Engineer: A glutamate on a loop of our target, 4-carboxymuconolactone decarboxylase, is ringed by hydrogen bonds from the starting nanobody.

Target: MPPPKRDRWRETVDRDRRASSTLLRVTQGNSTDDRPTTRAERYEHGRAVFGAVNEAAPGAIAEALADVSPELEHQISAWAYGEMYARPHLEPRDRQLVTLGMLAALGGCEAQLDIHVGTALDVGLTPREIVEALLQSAVYCGFPRALNATAVAKEVFGRRGLLPVE

Starting nanobody: QVQLVESGGGLVQPGGSLRLSCAASGFTDDGVQIGWYRQAPGKQRELVARFGSKHPPIYADSVKGRFTISGDNAKNTVYLQMNSLKPEDTAVYYCNAEQFDTKKLFKSYDYWGQGTQVTVSS

In silico complex, binder last:
């Protein structure tokens, strides 16, 4: 007979981690047929996930895009937040670290970096942790992109009175 | 134009309570998120709480269970109820408003009040 699997310890760890995050209060799975299945339901779920991180940002983005690309706002809310950021197994803070590294490495994403540095702070990342993520990105994207991303972070920290970084 | 005015600070004994108020004016749109920060002497400014009108508020671990943030839309005011105060809560408390730009995608601005002193001492 095969030995028993270790699925129990993974489930216990996941429950403990979920209990410590306010973002995890937003339902990400389903039990029966209550999962979002329509375009409108996926959007409302996505807005709830996005709004749990920053209540003001979803409405501002929707208004800024309403006269040019409301579909882009829909996809940001419904898919990026509702289906990707809402996925289990990474905490909201860990998802922001991944996002910061990718935006730094792409380059030319200073506007998105500005917002996501703010979001990282809001989900409990410290300025030191944010700086370390941007510093690590230099291994793969080089100094110019790491410097540009760090300059954005410095501006956000300055607006929030969080300089110097300890 | 945009103004944040804190009030309610003062001297209180350990275990006491205070309620801070942040009266906000000059905001014309949705897309404003209000919170409280504090700065103790010789320490960096830190987030205390962020208000959530439609979502749960966010609290620093050091104040969870003791502090409650709430809002009054009729008065454009956000409150911080501080219970079970400790000497380490002594700081200048600042109201912050983050205003998101509804025309420039992914742009926000921060506004600050002048601060109100909270002193917890026997």
């Amino acid at each position: 007979m095969p030995p028993p699997k270790r699925d129990r310890w993974r489930e216990t760890v996941d429950r403990d981690r979920r209990a410590s995050s306010t973002l995890l209060r937003v339902t990400q799975g389903n039990s029966t047929d209550d999962r979002p299945t329509t375009r409108a339901e996926r959007y409302e779920h996505g807005r709830a996930v996005f709004g749990a991180v920053n209540e003001a940002a979803p409405g501002a983005i929707a208004e800024a895009l309403a006269d040019v690309s409301p579909e882009l706002e829909h996809q940001i809310s419904a898919w990026a937040y509702g289906e990707m950021y809402a996925r289990p197994h990474l905490e909201p803070r860990d998802r922001q670290l991944v996002t910061l590294g990718m935006l730094a490495a792409l380059g030319g994403c200073e506007a998105q970096l500005d917002i996501h540095v703010g979001t990282a702070l809001d989900v409990g990342l410290t300025p030191r942790e944010i700086v370390e993520a941007l510093l690590q990105s230099a291994v793969y994207c080089g100094f110019p992109r790491a410097l540009n991303a760090t300059a954005v972070a410095k501006e956000v920290f300055g607006r929030r009175g969080l300089l110097p970084v300890e | 134009q945009v103004q944040l005015v804190e009030s309610g600070g003062g001297l209180v004994q350990p275990g006491g309570s205070l309620r801070l108020s942040c009266a906000a004016s000059g905001f014309t749109d949705d897309g404003v998120q209000i919170g409280w920060y504090r700065q103790a002497p010789g320490k960096q400014r830190e987030l205390v709480a962020r208000f959530g009108s439609k979502h749960p508020p966010i609290y620093a671990d050091s104040v969870k269970g003791r502090f409650t943030i709430s809002g009054d839309n009729a008065k454009n005011t956000v409150y911080l109820q501080m219970n079970s105060l400790k000497p380490e809560d002594t700081a200048v408390y600042y109201c912050n408003a983050e205003q998101f730009d509804t025309k420039k995608l992914f742009k926000s601005y921060d506004y600050w009040g002048q601060g109100t002193q909270v002193t917890v001492s026997s």

Numbering runs sequentially along each chain, without an antibody scheme. How do the two meet?

Analyst: The structures are modeled, so every effect on binding is a prediction rather than a measurement. That glutamate is target Glu55, held by the nanobody's CDR1 and CDR2 loops. CDR3 covers target Ile61, Leu65 and Ile115 and reaches target Arg159 and Arg160. Every swap is in the nanobody, and each variant is compared with the parent, the best design so far.

Engineer: What does Thr102→Tyr do in CDR3?

Analyst: It is predicted to diminish binding. Threonine rests against target Ala60 and Glu63, and its backbone hydrogen-bonds to that of Ala64. A large ring may not fit so close to this helix, but the variant has no reliable pose to confirm that.

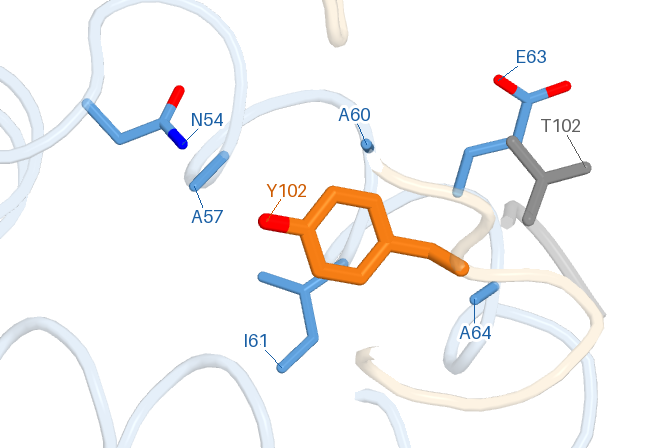
Thr102→Tyr near target Ala60, Glu63 and Ala64, with the old side chain gray, the new one orange and target residues blue. Dashes in these pictures mark polar contacts in a single prediction; the text counts only contacts that most of the models share.

Engineer: And Gln33→Ala in CDR1?

Analyst: Predicted binding is weaker. Glutamine touches target Asn54 and hydrogen-bonds to the Glu55 backbone. The variant's placement is uncertain, but a methyl group cannot supply that bond, which probably matters.

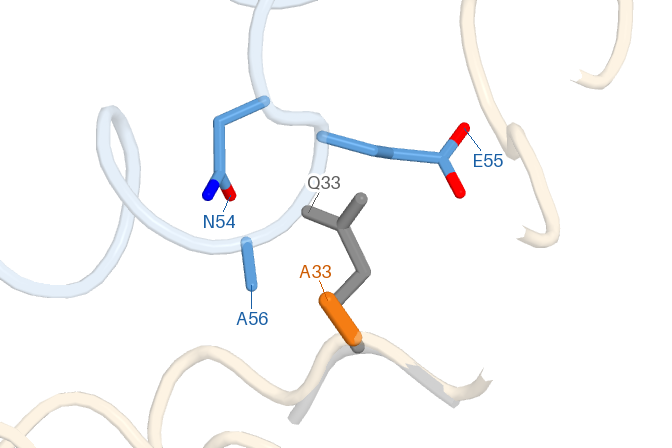
Gln33→Ala overlaid on the parent's pose, beside target Asn54, Glu55 and Ala56.

Engineer: How about Ser53→Arg in CDR2 with Lys103→Leu in CDR3?

Analyst: The pair is predicted to destabilize the complex. Serine bonds to target Glu55 through both backbone and side chain, while the lysine only grazes target Ala64. Arginine may be too long despite its suitable charge, though no dependable pose emerges and neither swap is tested alone.

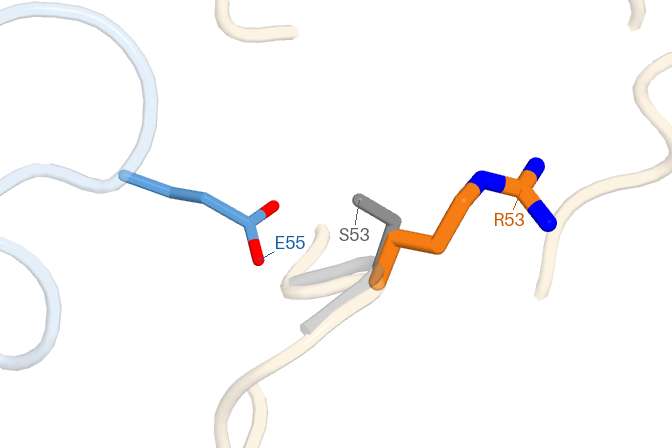
Ser53→Arg overlaid on the parent's pose, beside target Glu55.

Engineer: What about Leu105→Ile and Asp110→His, both in CDR3?

Analyst: Together they are predicted to boost binding, and both carry forward. Binder position 105 keeps target Leu65 and trades Ile61 for Ala64. Histidine gives up aspartate's salt bridge to target Arg159 but lies against both Arg159 and Arg160. Binder Ser108 also loses its hydrogen bond to Arg159. Better packing may outweigh these polar losses, but the credit cannot be divided.

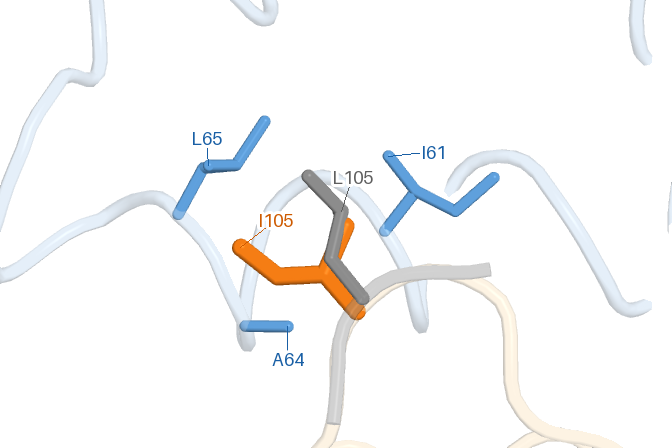
Leu105→Ile with target Ile61, Ala64 and Leu65.

Engineer: What happens with Gln33→Asn and, in CDR3, Glu98→Trp?

Analyst: Predicted binding is much weaker, and the complex cannot be modeled with confidence. In the parent, Glu98 hydrogen-bonds to target Asn54 and forms a salt bridge with Arg160. Tryptophan replaces that charge with bulk, while the shorter asparagine may fall short of the target Glu55 backbone.

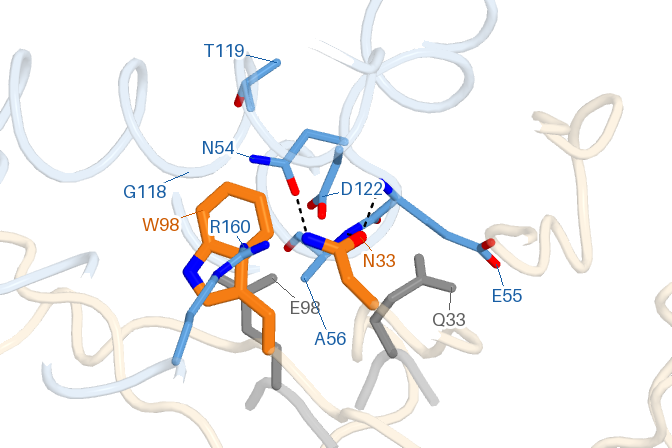
Glu98→Trp and Gln33→Asn near target Asn54, Glu55, Asp122 and Arg160.

Engineer: And Gln33→Ile with Ile105→Pro?

Analyst: They are predicted to diminish binding sharply. Isoleucine cannot make glutamine's hydrogen bond to target Glu55, and proline may distort CDR3 where it meets target Ala64 and Leu65. Without a trustworthy pose, both explanations remain inferences.

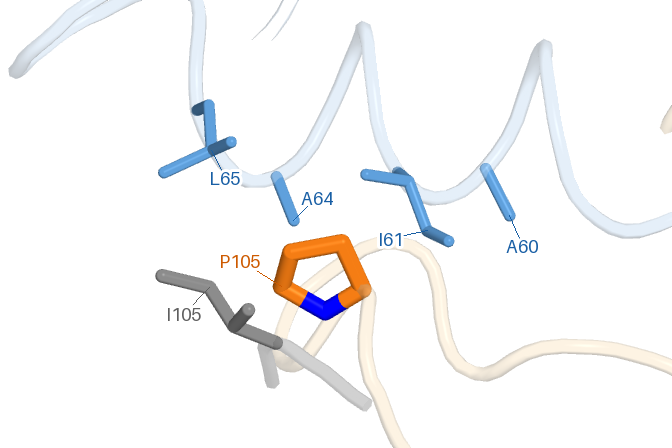
Ile105→Pro overlaid on the parent's pose, near target Ile61, Ala64 and Leu65.

Engineer: What does Gly31→His do in CDR1?

Analyst: It is predicted to stabilize the complex and joins the parent. Glycine scarcely reaches target Ala56. Histidine lies against target Gly59 and Ala60, and hydrogen-bonds to the Ala60 backbone and to Glu63. Its polar ring seems to fill unused space beside these small helix residues.

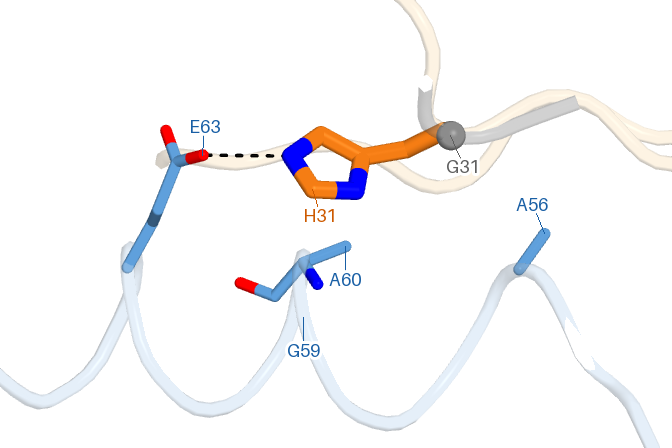
Gly31→His with target Ala56, Gly59, Ala60 and Glu63.

Engineer: And Pro56→His in CDR2?

Analyst: Here predicted binding is weaker. Neither residue holds a steady target contact, so local contacts do not explain it. The pose shifts, and binder framework Gln44 loses contacts with target Pro127, Leu162 and Glu166. Proline may help by shaping CDR2.

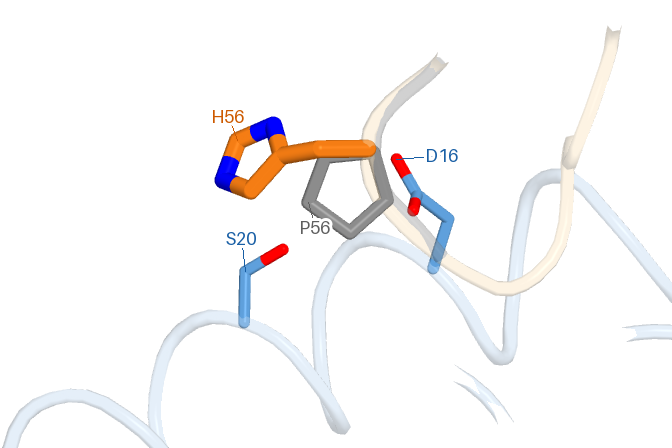
Pro56→His near target Asp16 and Ser20, with the parent overlaid on the new pose.

Engineer: How do Phe100→Leu and Phe106→Trp fare in CDR3?

Analyst: They are predicted to diminish binding. Leucine keeps target Ala56, Ala57 and Ala60 but loses Asn54 and Ile115. Tryptophan keeps target Ile61 and Ile115, trading Ile76 for Ala111. Binder Thr102 also loses its backbone bond to target Ala64. Resizing both side chains may spoil the loop's fit on this largely hydrophobic patch.

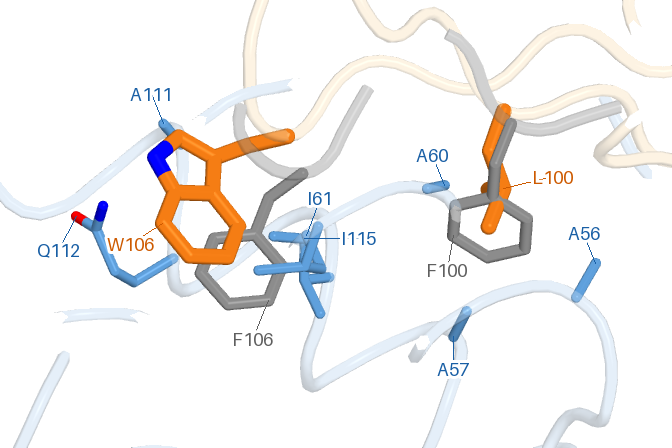
Phe100→Leu and Phe106→Trp among target Ala56, Ala60, Ile61, Ala111 and Ile115.

Engineer: What about His31→Leu with Gln33→Tyr?

Analyst: That combination is predicted to destabilize the complex severely, leaving no credible pose. Leucine cannot reproduce histidine's hydrogen bonds to target Ala60 and Glu63. Tyrosine may be too large for the spot where glutamine bonds to the backbone of target Glu55 and Ala56.

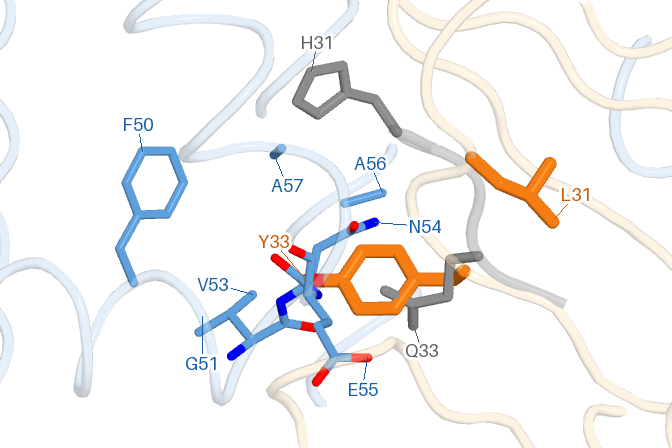
Gln33→Tyr and His31→Leu overlaid on the parent's pose, near target Asn54, Glu55 and Ala56.

Engineer: And Gly52→Trp in CDR2 with Glu98→Ile?

Analyst: Predicted binding is far weaker, with the nanobody's position unresolved. Glycine just brushes target Glu55, so tryptophan could crowd that loop. Isoleucine removes a negative charge near target Asp122, but also the means of bonding to Asn54 and Arg160. Either swap could be responsible.

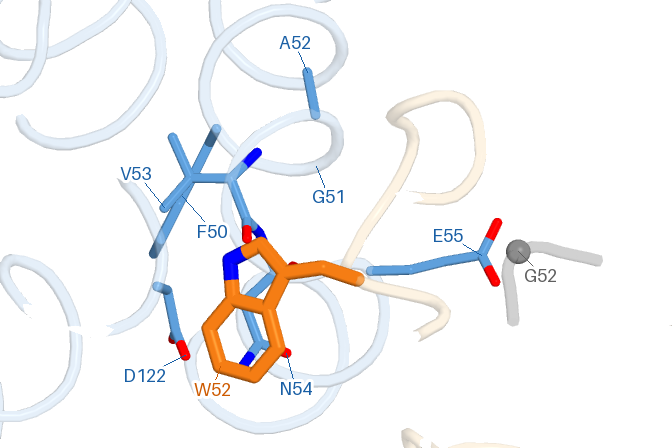
Gly52→Trp overlaid on the parent's pose, near target Val53, Asn54, Glu55 and Asp122.

Engineer: What comes of Arg50→Lys in CDR2 with Phe100→Tyr?

Analyst: Predicted binding is stronger, and this becomes the parent. Lysine preserves the salt bridge to target Asp122, although it drops a bond to the Val53 backbone and sits near positively charged Arg160. Tyrosine retains most of the ring's packing, including target Ile115, and hydrogen-bonds to Asn54 as binder Glu98 lets go of it. The hydroxyl plausibly suits the patch's polar edge, but neither swap is isolated.

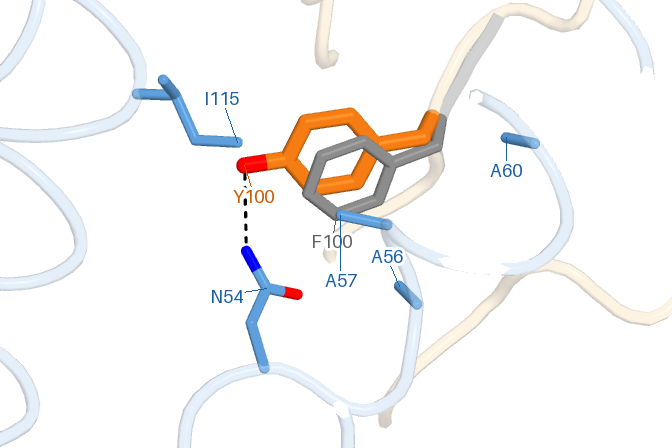
Phe100→Tyr with target Asn54, Ala56, Ala57, Ala60 and Ile115.

Engineer: How about Tyr100→Pro with His110→Asp?

Analyst: These are predicted to diminish binding greatly. Proline touches only target Ala56 and Ala60, forfeiting Asn54, Ala57 and Ile115, and the pose moves. Aspartate regains the salt bridge to target Arg159 but leaves Arg160. Losing the ring is a likely cost, though aspartate may contribute.

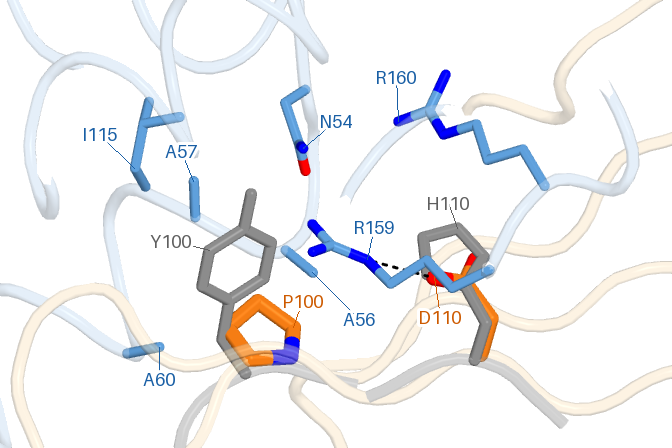
Tyr100→Pro and His110→Asp with target Asn54, Ala56, Ile115, Arg159 and Arg160.

Engineer: What does His55→Thr do in CDR2?

Analyst: It is predicted to destabilize the complex. Threonine keeps target Gly51 and Ala52, and its backbone still bonds to Glu55. Gone are histidine's side-chain bond to that glutamate and its packing against target Ala48 and Glu55. The pose shifts and binder Phe51 meets target Trp9, apparently without making up the loss.

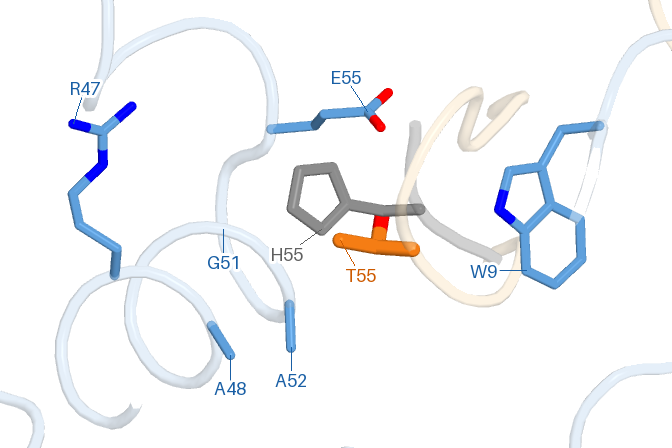
His55→Thr with target Trp9, Ala48, Gly51, Ala52 and Glu55.

Engineer: And Gly52→Leu with Lys54→Glu in the same loop?

Analyst: Predicted binding is weaker. Leucine gains packing against target Glu55, and binder position 54 keeps its backbone bond there, but binder His55 loses its own. Added bulk may disturb the loop, and a new negative charge near the target glutamate may also be unfavorable.

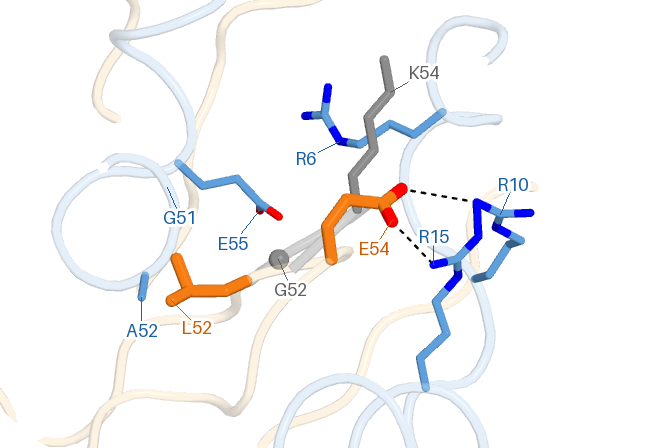
Lys54→Glu and Gly52→Leu near target Arg6, Arg10, Arg15 and Glu55.

Engineer: What about Tyr59→Arg in CDR2 with His110→Gln?

Analyst: The pair is predicted to boost binding, and both swaps are kept. Tyrosine has no consistent partner, whereas arginine forms a salt bridge with target Asp14. Glutamine touches target Arg159 but no longer Arg160. In the shifted pose, binder Phe51 and Asn73 meet target Trp9, and binder Pro57 meets Asp14. Engaging the target's N-terminal loop may explain the gain.

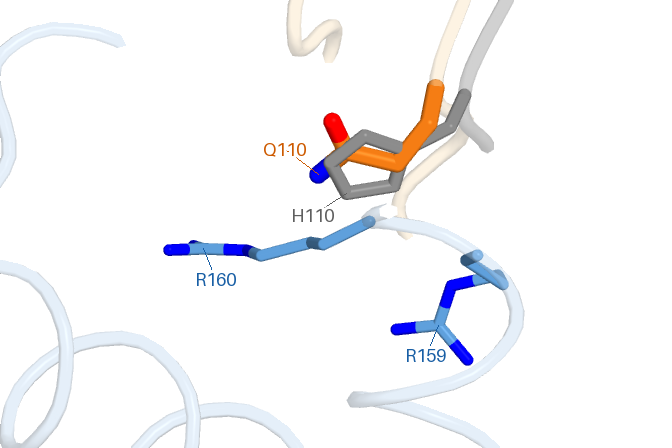
His110→Gln beside target Arg159 and Arg160.

Engineer: How do Pro57→Ile and Arg59→Tyr fare in CDR2?

Analyst: They are predicted to destabilize the complex substantially. Both positions lose target Asp14 and merely skim Asp16. The nanobody shifts, and its Gln33 loses its hold on target Glu55. Removing the salt bridge and a rigid proline together may unsettle the central contacts too.

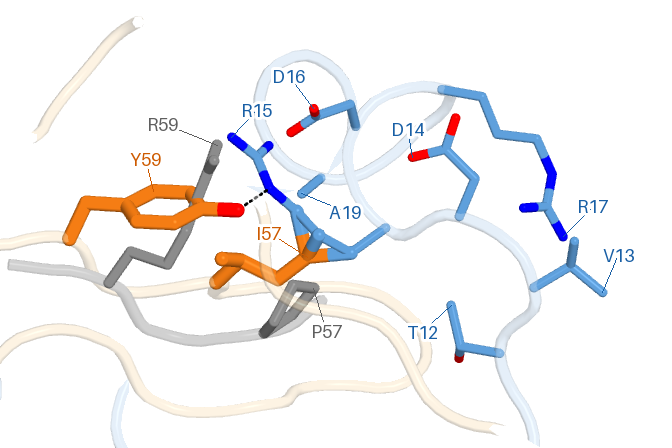
Pro57→Ile and Arg59→Tyr near target Asp14, Arg15 and Asp16.

Engineer: And Gln110→His alone?

Analyst: Predicted binding is essentially unchanged, so the parent keeps glutamine. Histidine adds target Arg160 to the Arg159 contact, while the pose shifts and binder Phe51, Pro57 and Asn73 lose their packing against target Trp9 or Asp14. Since reversing this swap makes little difference, binder Arg59 probably accounts for the earlier paired gain.

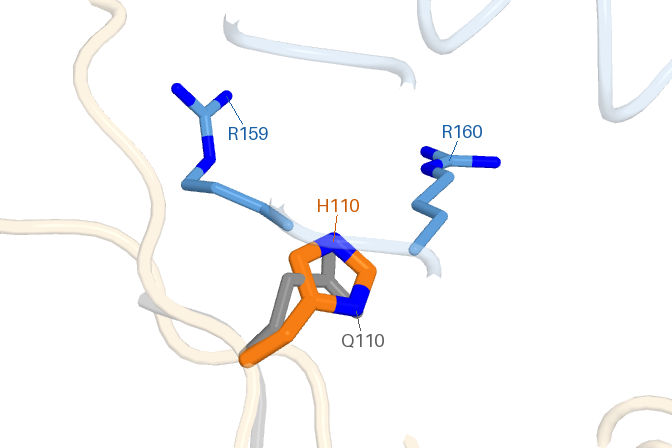
Gln110→His beside target Arg159 and Arg160.

Engineer: Which design comes out best overall?

Analyst: The one carrying Gly31→His, Arg50→Lys, Tyr59→Arg, Phe100→Tyr, Leu105→Ile and Asp110→Gln. Its predicted binding is far stronger than the starting nanobody's, and its interface is modeled with confidence.

Final nanobody: QVQLVESGGGLVQPGGSLRLSCAASGFTDDHVQIGWYRQAPGKQRELVAKFGSKHPPIRADSVKGRFTISGDNAKNTVYLQMNSLKPEDTAVYYCNAEQYDTKKIFKSYQYWGQGTQVTVSS

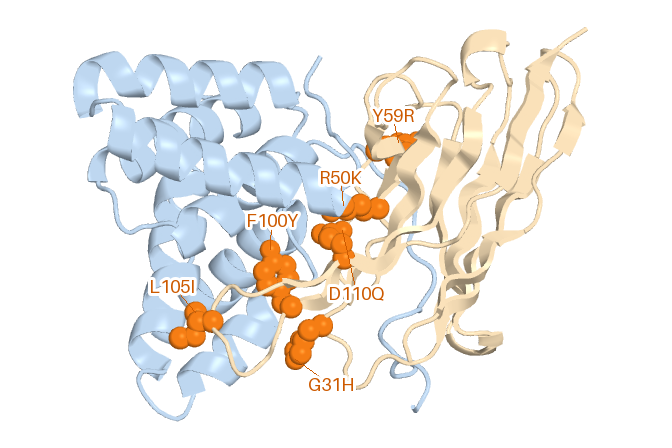
The whole final complex, with the target pale blue, the binder pale orange and side chains that differ from the start as orange spheres.

Engineer: So what does this target want from a binder?

Analyst: The predictions favor a close-fitting polar grip on target Glu55, from binder Gln33, Ser53 and His55, with glycine at position 52. Single swaps support Gln33 and His55, as well as His31, whose ring hydrogen-bonds to the neighboring target helix.

In CDR3 they favor an aromatic ring at 100, compact threonine at 102, and hydrophobic Ile105 and Phe106 over target Leu65, Ile61 and Ile115. Complementary charges surround this core: binder Lys50 with target Asp122, binder Glu98 with target Arg160, and binder Arg59 with target Asp14. Binder position 110 accepts glutamine or histidine, with no apparent need for a salt bridge.

They disfavor bulk at binder positions 52, 53 and 102, hydrophobic replacements for Glu98, proline at 100 or 105, and removing the CDR2 prolines. Many of these preferences rest on paired swaps, so they are less certain than those tested alone.